Sequence changes in a minibinder designed against TsaE

The target is the tRNA threonylcarbamoyladenosine biosynthesis protein TsaE from a Bacteroidota bacterium: MVFKVVDLEQSFPLMMDYLLSQDQQKNIYLLKGDLGSGKTTFVKEFVQYLGGEGVHVDSPTFSIVNTYDFTGKIIHHFDLYRLESLEEIEDIGFMEYIDSGNTCFIEWPEKIAEFLPIERVVHIGITVSLNECREYSFS

The starting binder is a 65-residue minibinder: QPVLRVYVIVDGEEFTIEIGPDSVRIFVDDELIDEINYADYEDPVINVTLRHNGNEVTLPVRKPQ

Predicted complex (target, then binder):
Amino acid sequence: MVFKVVDLEQSFPLMMDYLLSQDQQKNIYLLKGDLGSGKTTFVKEFVQYLGGEGVHVDSPTFSIVNTYDFTGKIIHHFDLYRLESLEEIEDIGFMEYIDSGNTCFIEWPEKIAEFLPIERVVHIGITVSLNECREYSFS
Amino acid sequence: QPVLRVYVIVDGEEFTIEIGPDSVRIFVDDELIDEINYADYEDPVINVTLRHNGNEVTLPVRKPQ
């Protein structure tokens, strides 16, 4: 499914409701998109939609993982861009976060995607088209 | 009357969804293919089915306040 979005603020609730209506096992979100496409913004909107308006959501490019704990929910937010190998990913304890069963958002997931439990995974593609529209693919 | 318009692509087919004050309207190629009236539902969230040419997907739509 692809959403083509012109007004991002008005369209996020519909996309969030769609995403949250999926199989309840689906809670590992693989974010794919070019730099500046809106991957971190998507996580921020998701957290706010769940009642995390006071939660500070930033890009985990340098921290590798940020954990958001709010309203009885725990979300792990990864950026794997700077990690060059599976060994480096394992060294940060990545699979312990996955095995916790908590919701995970993973930016730049290409190196690890094939090793994740497929029944929990949603692929989220973000592209910016020529007229400043964004396309959100969910698969 | 404000209308939220969203475009959803299912297997290469583009649906236009217009969320209005009283109903959700669904178009393919500018042709109205379905209309869901809020008056027919008590729940604040309506499961809208996009169905055309063998494509089918359901998405929840929250009634506007």
């Amino acid at each position: 499914m692809v959403f083509k979005v012109v007004d991002l603020e008005q369209s996020f609730p519909l996309m969030m409701d769609y995403l949250l209506s999926q199989d309840q096992q689906k809670n590992i979100y693989l974010l794919k998109g070019d730099l500046g496409s809106g991957k971190t913004t998507f996580v921020k909107e998701f957290v706010q939609y769940l009642g995390g308006e006071g939660v500070h959501v930033d890009s985990p490019t340098f921290s590798i993982v940020n954990t958001y704990d709010f309203t009885g929910k725990i979300i792990h937010h990864f950026d794997l861009y700077r990690l060059e190998s599976l060994e480096e990913i394992e060294d940060i304890g990545f699979m312990e976060y996955i095995d916790s069963g908590n919701t995970c958002f993973i930016e730049w997931p290409e190196k690890i995607a094939e090793f994740l439990p497929i029944e929990r995974v949603v692929h989220i593609g973000i592209t910016v088209s020529l007229n400043e529209c964004r396309e959100y693919s969910f698969s | 009357q404000p209308v939220l318009r969203v475009y959803v692509i299912v297997d290469g087919e583009e649906f236009t969804i217009e969320i209005g004050p009283d109903s959700v309207r669904i178009f393919v190629d500018d042709e109205l293919i379905d209309e869901i009236n809020y008056a027919d539902y008590e729940d604040p969230v309506i499961n809208v089915t996009l169905r055309h040419n063998g494509n089918e997907v359901t998405l929840p739509v929250r009634k506007p306040q």

The site combines the target's N-terminal strand, Met1 to Val5, with a neighbouring helical surface that includes Gln10, Leu14, Asp17, Tyr18 and Ser21. Every structure and binding outcome here is computed, and none has been measured.

The binder's first strand pairs with the target's, through backbone hydrogen bonds from binder Tyr7 to target Lys4 and from binder Ile9 to target Val2. Binder Leu4, Val6 and Val8 pack against target Gln10, Phe3, Leu14 and Met1, while Glu14 on the binder's second strand forms a salt bridge with target Lys4. From its sixth strand, Val57, Leu59 and Pro60 reach target Met1, Asp17, Tyr18 and Ser21. Each step mutates the best design so far, the template, and is compared with it.

Step 1. With valine 8 changed to isoleucine, the binder is predicted to bind the target more readily. Both side chains lie against target Met1 and Phe3. Isoleucine keeps the β-branching that suits a strand and adds one carbon, which probably fills this hydrophobic patch better. A salt bridge also appears elsewhere, between binder Arg62 and target Asp17. This variant becomes the template.

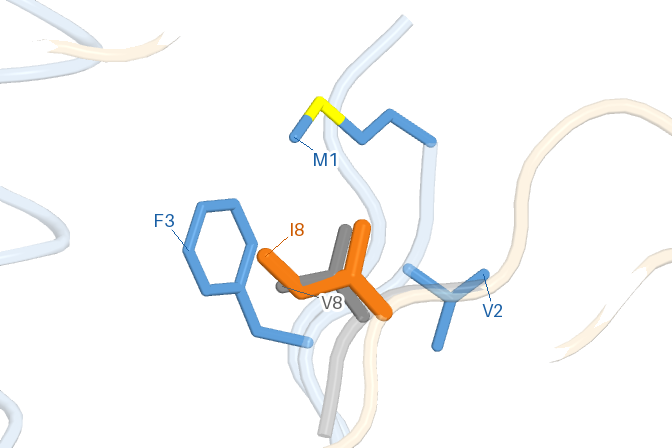
Valine 8 to isoleucine beside target Met1, Val2 and Phe3, with the old side chain gray, the new one orange and target residues blue, as in all the close-ups. Only one of the repeated predictions is pictured each time, with dashes for its possible hydrogen bonds; the description keeps to bonds found in a majority of the models.

Step 2. The mutation is valine 6 to isoleucine, and the modelled hold on the target is looser. In the template, Val6 rests on target Leu14; isoleucine keeps that contact and also reaches target Ser11. The added contact brings no benefit in this setting, and the contacts do not show why. The template stays.

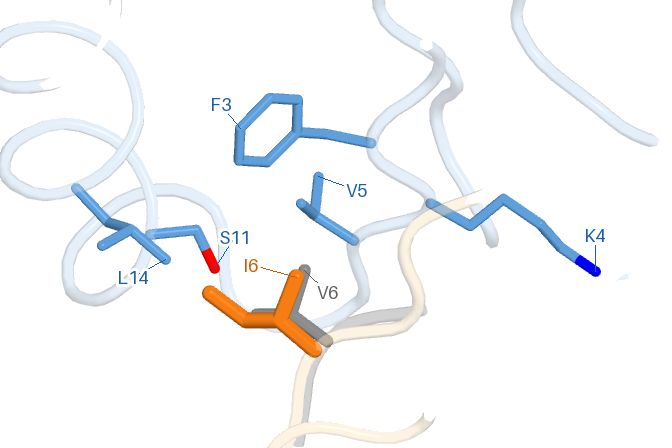
Valine 6 to isoleucine, with target Phe3, Lys4, Val5, Ser11 and Leu14.

Step 3. Bearing glutamate 13 to isoleucine, the binder is expected to bind less strongly. Neither residue at this second-strand position has a steady contact with the target, and the only gain is binder Leu59 packing on target Tyr18. The contacts leave the decline unexplained, and Glu13 is kept.

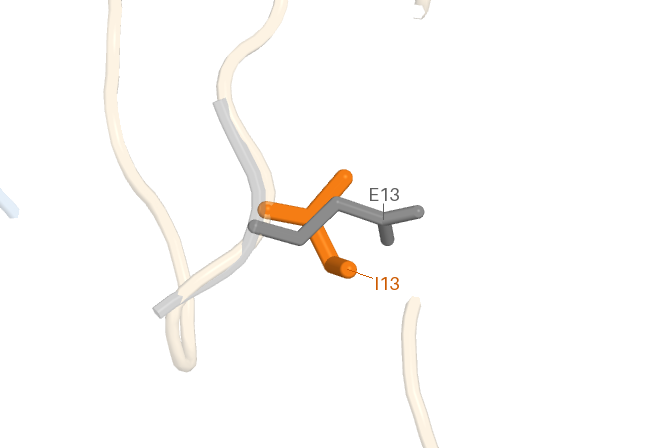
Glutamate 13 to isoleucine, with no target residue near enough to draw.

Step 4. After tyrosine 7 to alanine, isoleucine 26 to valine and asparagine 53 to aspartate, predicted affinity decreases. Ala7 retains both the backbone hydrogen bond and the packing with target Lys4, and positions 26 and 53 lie outside the interface. Binder Leu4 gains target Ser11, but binder Val6 loses target Leu14. That lost hydrophobic contact may matter, though it cannot be traced to one mutation. None of the three is kept.

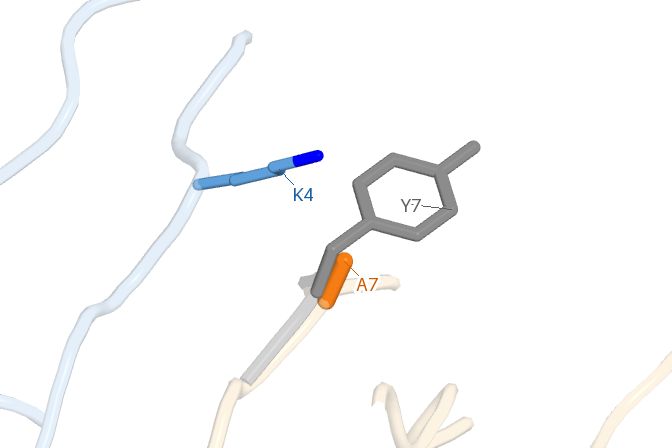
Tyrosine 7 to alanine next to target Lys4.

Step 5. The variant with leucine 4 to alanine, isoleucine 8 to glutamate, glutamate 14 to aspartate and valine 57 to glycine is predicted to be strongly detrimental to binding. It has no reliable bound arrangement, so we can only reason from the template. There, a carboxylate at position 8 would face hydrophobic target Met1 and Phe3, and the shorter aspartate might fall short of target Lys4. Alanine and glycine would give up packing on target Gln10 and Met1, respectively. The template is unchanged.

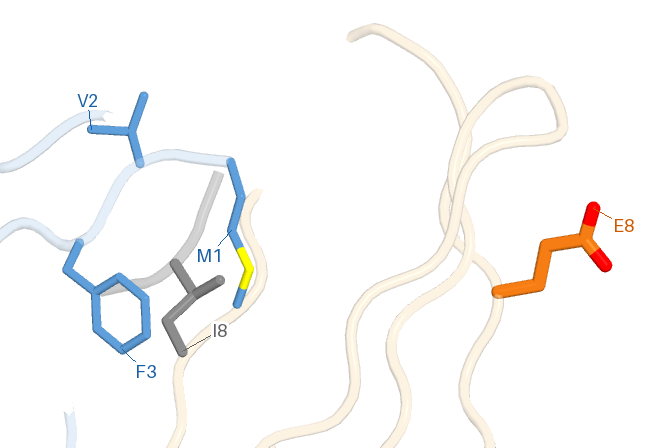
Isoleucine 8 to glutamate, laid onto the template's pose beside target Met1, Val2 and Phe3.

Step 6. The binder with phenylalanine 15 to tyrosine, valine 57 to alanine and threonine 58 to isoleucine is predicted to outbind the template. Position 15 stays clear of the target. Ala57 only grazes target Met1, where valine packed against it, and Ile58 brushes Met1 as well as the target Tyr18 that threonine brushed. Binder Val10 now packs on Met1, while binder Ile9 and Pro60 lose their packing on target Val2 and Ser21. Repacking around Met1 is a plausible source of the gain, but no mutation is isolated. All three enter the template.

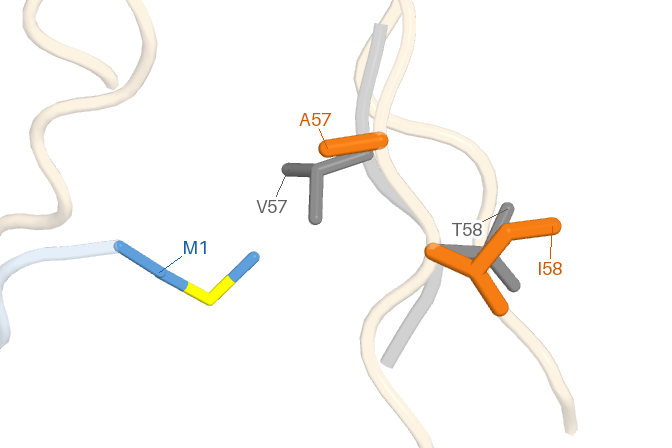
Valine 57 to alanine and threonine 58 to isoleucine, with target Met1.

Step 7. Given valine 6 to tyrosine, isoleucine 8 to arginine and leucine 59 to tyrosine, the binder should bind far less readily, according to the prediction. No dependable complex emerges. In the current template, these three aliphatic residues cover target Met1, Phe3, Val5 and Leu14. Two bulky rings and a charge probably fit poorly in that greasy layer, and the variant is set aside.

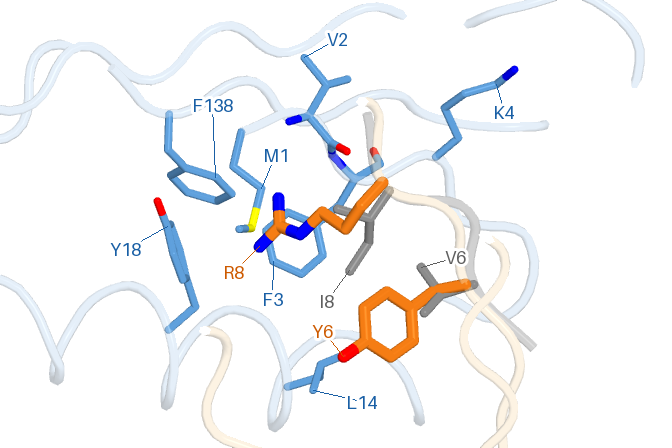
Valine 6 to tyrosine and isoleucine 8 to arginine, laid onto the template's pose among target residues including Met1, Phe3, Leu14 and Tyr18.

Step 8. The mutations are valine 3 to leucine, tyrosine 7 to glutamate and isoleucine 58 to threonine, and the computed hold is about the same. Position 3 makes no steady contact, and Thr58 skims target Met1 and Tyr18 as isoleucine did. Glu7 keeps the backbone bond and packing with target Lys4, without forming a salt bridge. Unless effects cancel, neither the ring at position 7 nor the isoleucine at 58 is essential. The template stands.

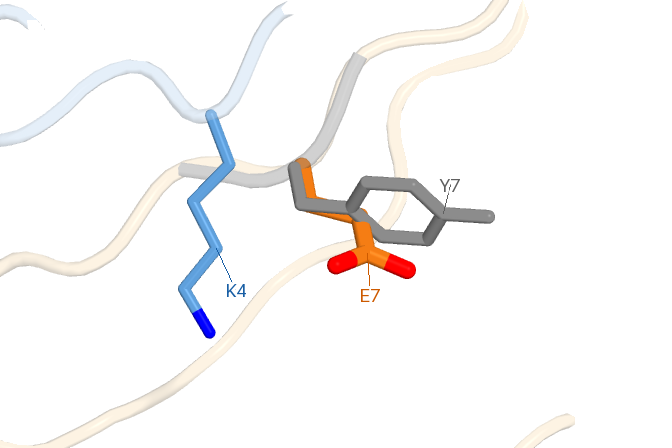
Tyrosine 7 to glutamate next to target Lys4.

Step 9. Carrying arginine 62 to histidine, the binder is predicted to bind much less strongly. Histidine packs on target Asp17 and hydrogen-bonds to it, but the salt bridge is gone. Binder Val10 also loses target Met1, while binder Ile9 regains packing on target Val2. Histidine is shorter and mostly neutral, so this single mutation suggests that arginine's charge and reach matter here. Arg62 stays.

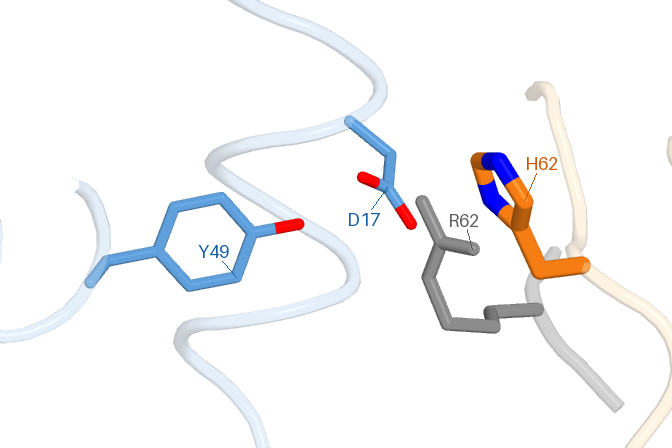
Arginine 62 to histidine, with target Asp17 and Tyr49.

Step 10. Following isoleucine 8 to leucine, modelled affinity falls. Leucine still packs on target Met1 and Phe3, and binder Ile9 picks up target Val2, so the contacts alone do not account for it. Because the two side chains are isomers, the likely difference is shape, with isoleucine better suited to the strand and the patch. Ile8 is retained.

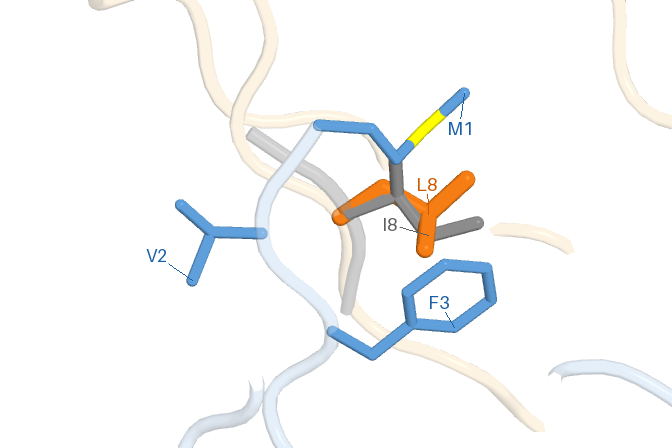
Isoleucine 8 to leucine beside target Met1, Val2 and Phe3.

Step 11. For leucine 4 to glutamine, isoleucine 9 to methionine, glutamate 14 to proline and isoleucine 58 to methionine, the predicted effect is very unfavourable. Gln4 keeps the packing on target Gln10 and adds a hydrogen bond to its backbone, binder Leu59 gains target Tyr18, and position 58 remains marginal. However, target Lys4 loses both the packing from position 9 and the salt bridge from position 14. Proline also lacks the amide hydrogen used in sheet pairing and may distort the binder's second strand. Nothing is carried forward.

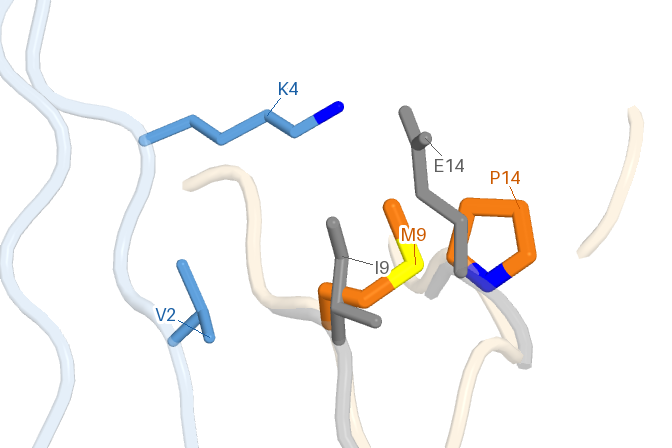
Isoleucine 9 to methionine and glutamate 14 to proline, with target Val2 and Lys4.

Step 12. With leucine 4 to glutamine, isoleucine 9 to alanine and glutamate 14 to arginine, the binder falls far short of the template in predicted binding. Position 4 still packs on target Gln10, and Ala9 keeps the backbone bond to target Val2. Target Lys4 again loses its packing partner at position 9, and now has a positive charge nearby in place of its salt bridge. Repulsion probably contributes, though the three effects cannot be separated. The template remains.

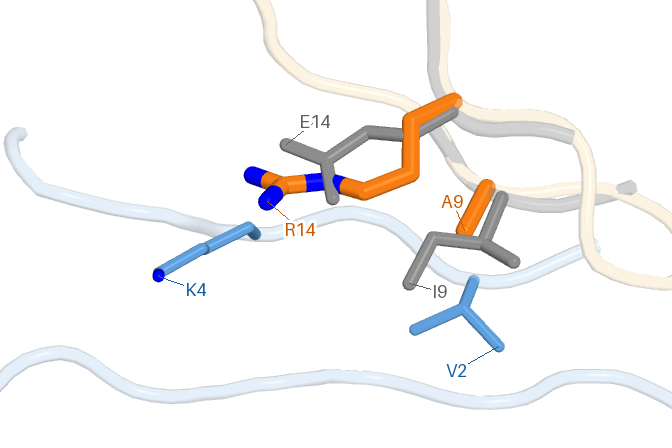
Isoleucine 9 to alanine and glutamate 14 to arginine, with target Val2 and Lys4.

Step 13. Once leucine 4 becomes asparagine, valine 6 leucine and glutamate 14 arginine, the binder is expected to bind far less readily. The model cannot place it with confidence. Judging from the template, arginine would remove the salt bridge to target Lys4, asparagine would offer less nonpolar surface to target Gln10, and leucine would reshape the packing on target Val5 and Leu14. These mutations are dropped.

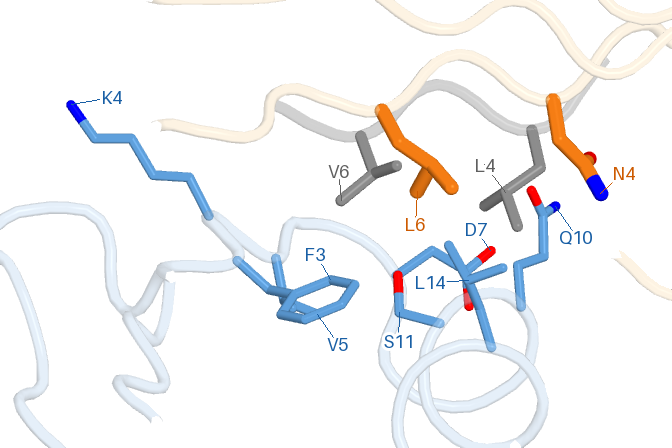
Valine 6 to leucine and leucine 4 to asparagine, with target residues including Phe3, Val5, Gln10 and Leu14.

Step 14. The mutations are proline 2 to valine, valine 6 to isoleucine, tyrosine 7 to alanine and aspartate 22 to glutamate, and the predicted hold is tighter. Loop positions 2 and 22 have no steady target contact, and Ala7 preserves the interactions with target Lys4. Ile6 packs on target Phe3, where valine lay on Val5 and Leu14. Binder Leu4 now reaches target Leu14, and binder Val3 gains a backbone hydrogen bond to target Gln10. Ile6 lost ground in step 2, as did the set containing Ala7 in step 4, so their effects may depend on context. Removing proline might let the strand's start settle against the target, but that is not tested alone. All four join the template.

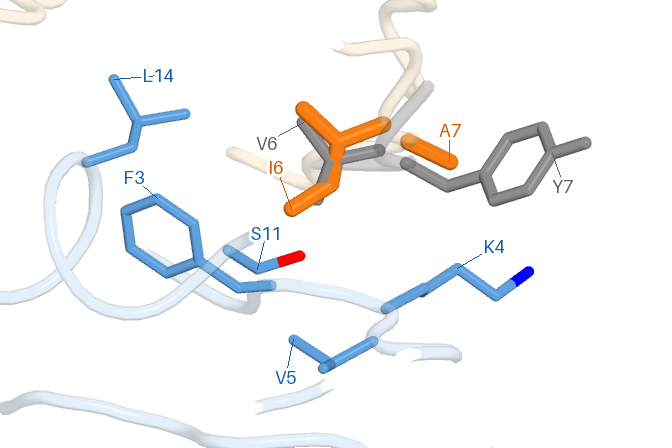
Valine 6 to isoleucine and tyrosine 7 to alanine, with target Phe3, Lys4, Val5, Ser11 and Leu14.

Step 15. Bearing isoleucine 9 to phenylalanine, leucine 59 to tyrosine, proline 60 to arginine and valine 61 to phenylalanine, the binder is computed to bind much more weakly. It finds no convincing position on the target. In the template, Ile9 packs on target Lys4, Leu59 on Phe3 and Leu14, and Pro60 on Asp17 and Tyr18, while Val61 only grazes Leu14. Every replacement is larger, so crowding is a reasonable guess. The template is kept.

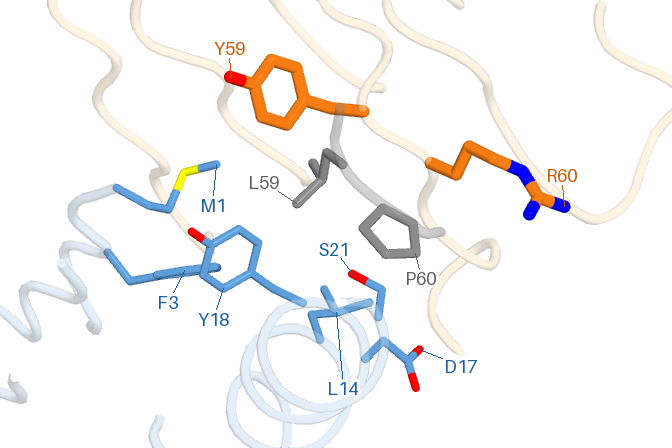
Leucine 59 to tyrosine and proline 60 to arginine, with target residues including Phe3, Leu14, Asp17 and Tyr18.

Step 16. After leucine 4 to phenylalanine, isoleucine 9 to methionine and proline 60 to methionine, predicted affinity drops sharply, and again no trustworthy complex forms. The template's Leu4 fits against target Gln10, Ser11 and Leu14, where a ring may be too large. The flexible methionines may not reproduce the compact packing of Ile9 on target Lys4 or of Pro60 on target Asp17 and Tyr18. Hydrophobicity alone seems insufficient, and the variant is discarded.

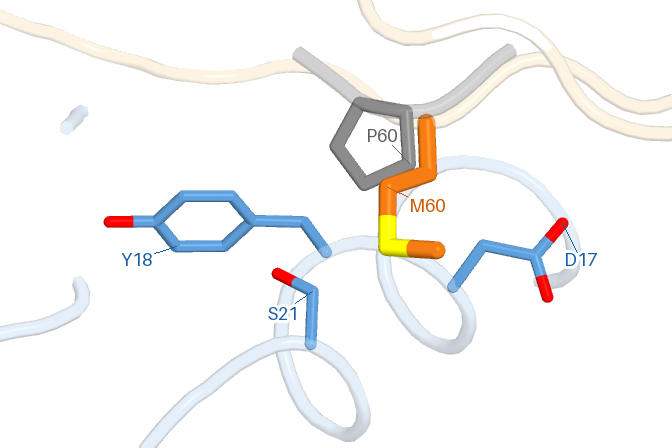
Proline 60 to methionine, laid onto the template's pose beside target Asp17, Tyr18 and Ser21.

Step 17. Leucine 32 to glutamine is predicted to be of little consequence for binding. This position on the binder's fourth strand has no steady target contact with either residue, which fits the result. The template keeps its leucine.

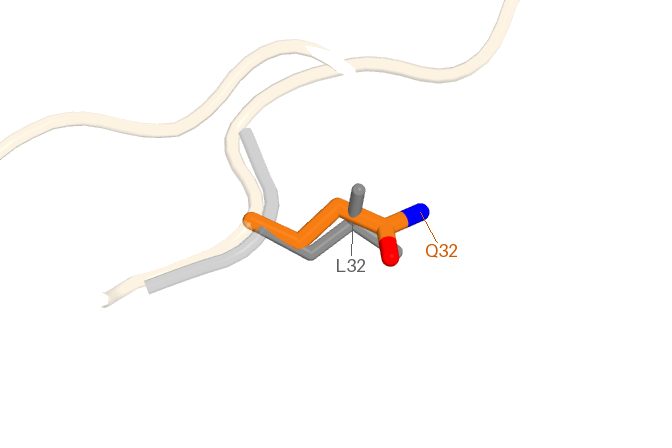
Leucine 32 to glutamine, with no target residue near enough to draw.

The best design is the template from step 14, which combines the mutations of steps 1, 6 and 14. Its interface is modelled with confidence, and it is predicted to bind far better than the starting design.

Its sequence is: QVVLRIAIIVDGEEYTIEIGPESVRIFVDDELIDEINYADYEDPVINVTLRHNGNEAILPVRKPQ

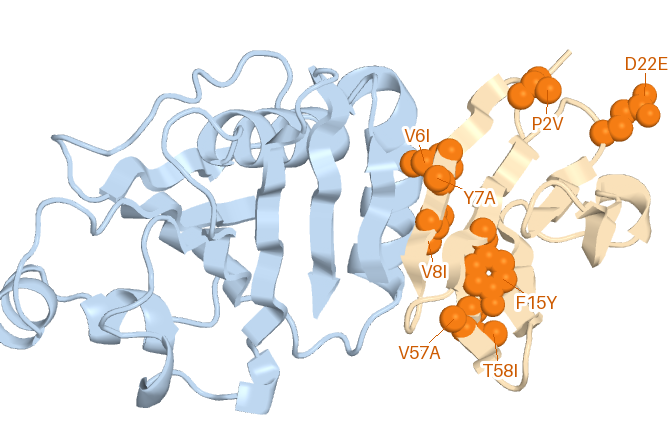
The whole final complex, with the target pale blue, the binder pale orange and the side chains that differ from the start shown as orange spheres.

For this target, the predictions favor a binder strand that pairs through positions 7 and 9 with the backbone of target Lys4 and Val2, with an added backbone bond from position 3 to target Gln10. Position 7 can accommodate quite different side chains. The packing is largely aliphatic: binder Leu4, Ile6, Ile8, Val10, Ile19 and Leu59 cover target Met1, Phe3 and Leu14, and Pro60 rests on target Asp17 and Tyr18. At position 8, isoleucine is preferred to both valine and leucine, whereas the choice between valine and isoleucine at position 6 appears to depend on the surrounding sequence.

The predictions also favor matching two target charges, Asp17 with binder Arg62 and Lys4 with binder Glu14, helped by Ile9 packing on the lysine. The case for Arg62 rests on a single mutation, while Leu4, Ile9 and Glu14 are only ever changed in combinations. Those combined trials argue against charges or bulky rings in the hydrophobic layer, and against proline or a positive charge at position 14. Positions away from the target still deserve care, since a mutation at 32 is tolerated but one at 13 weakens predicted binding.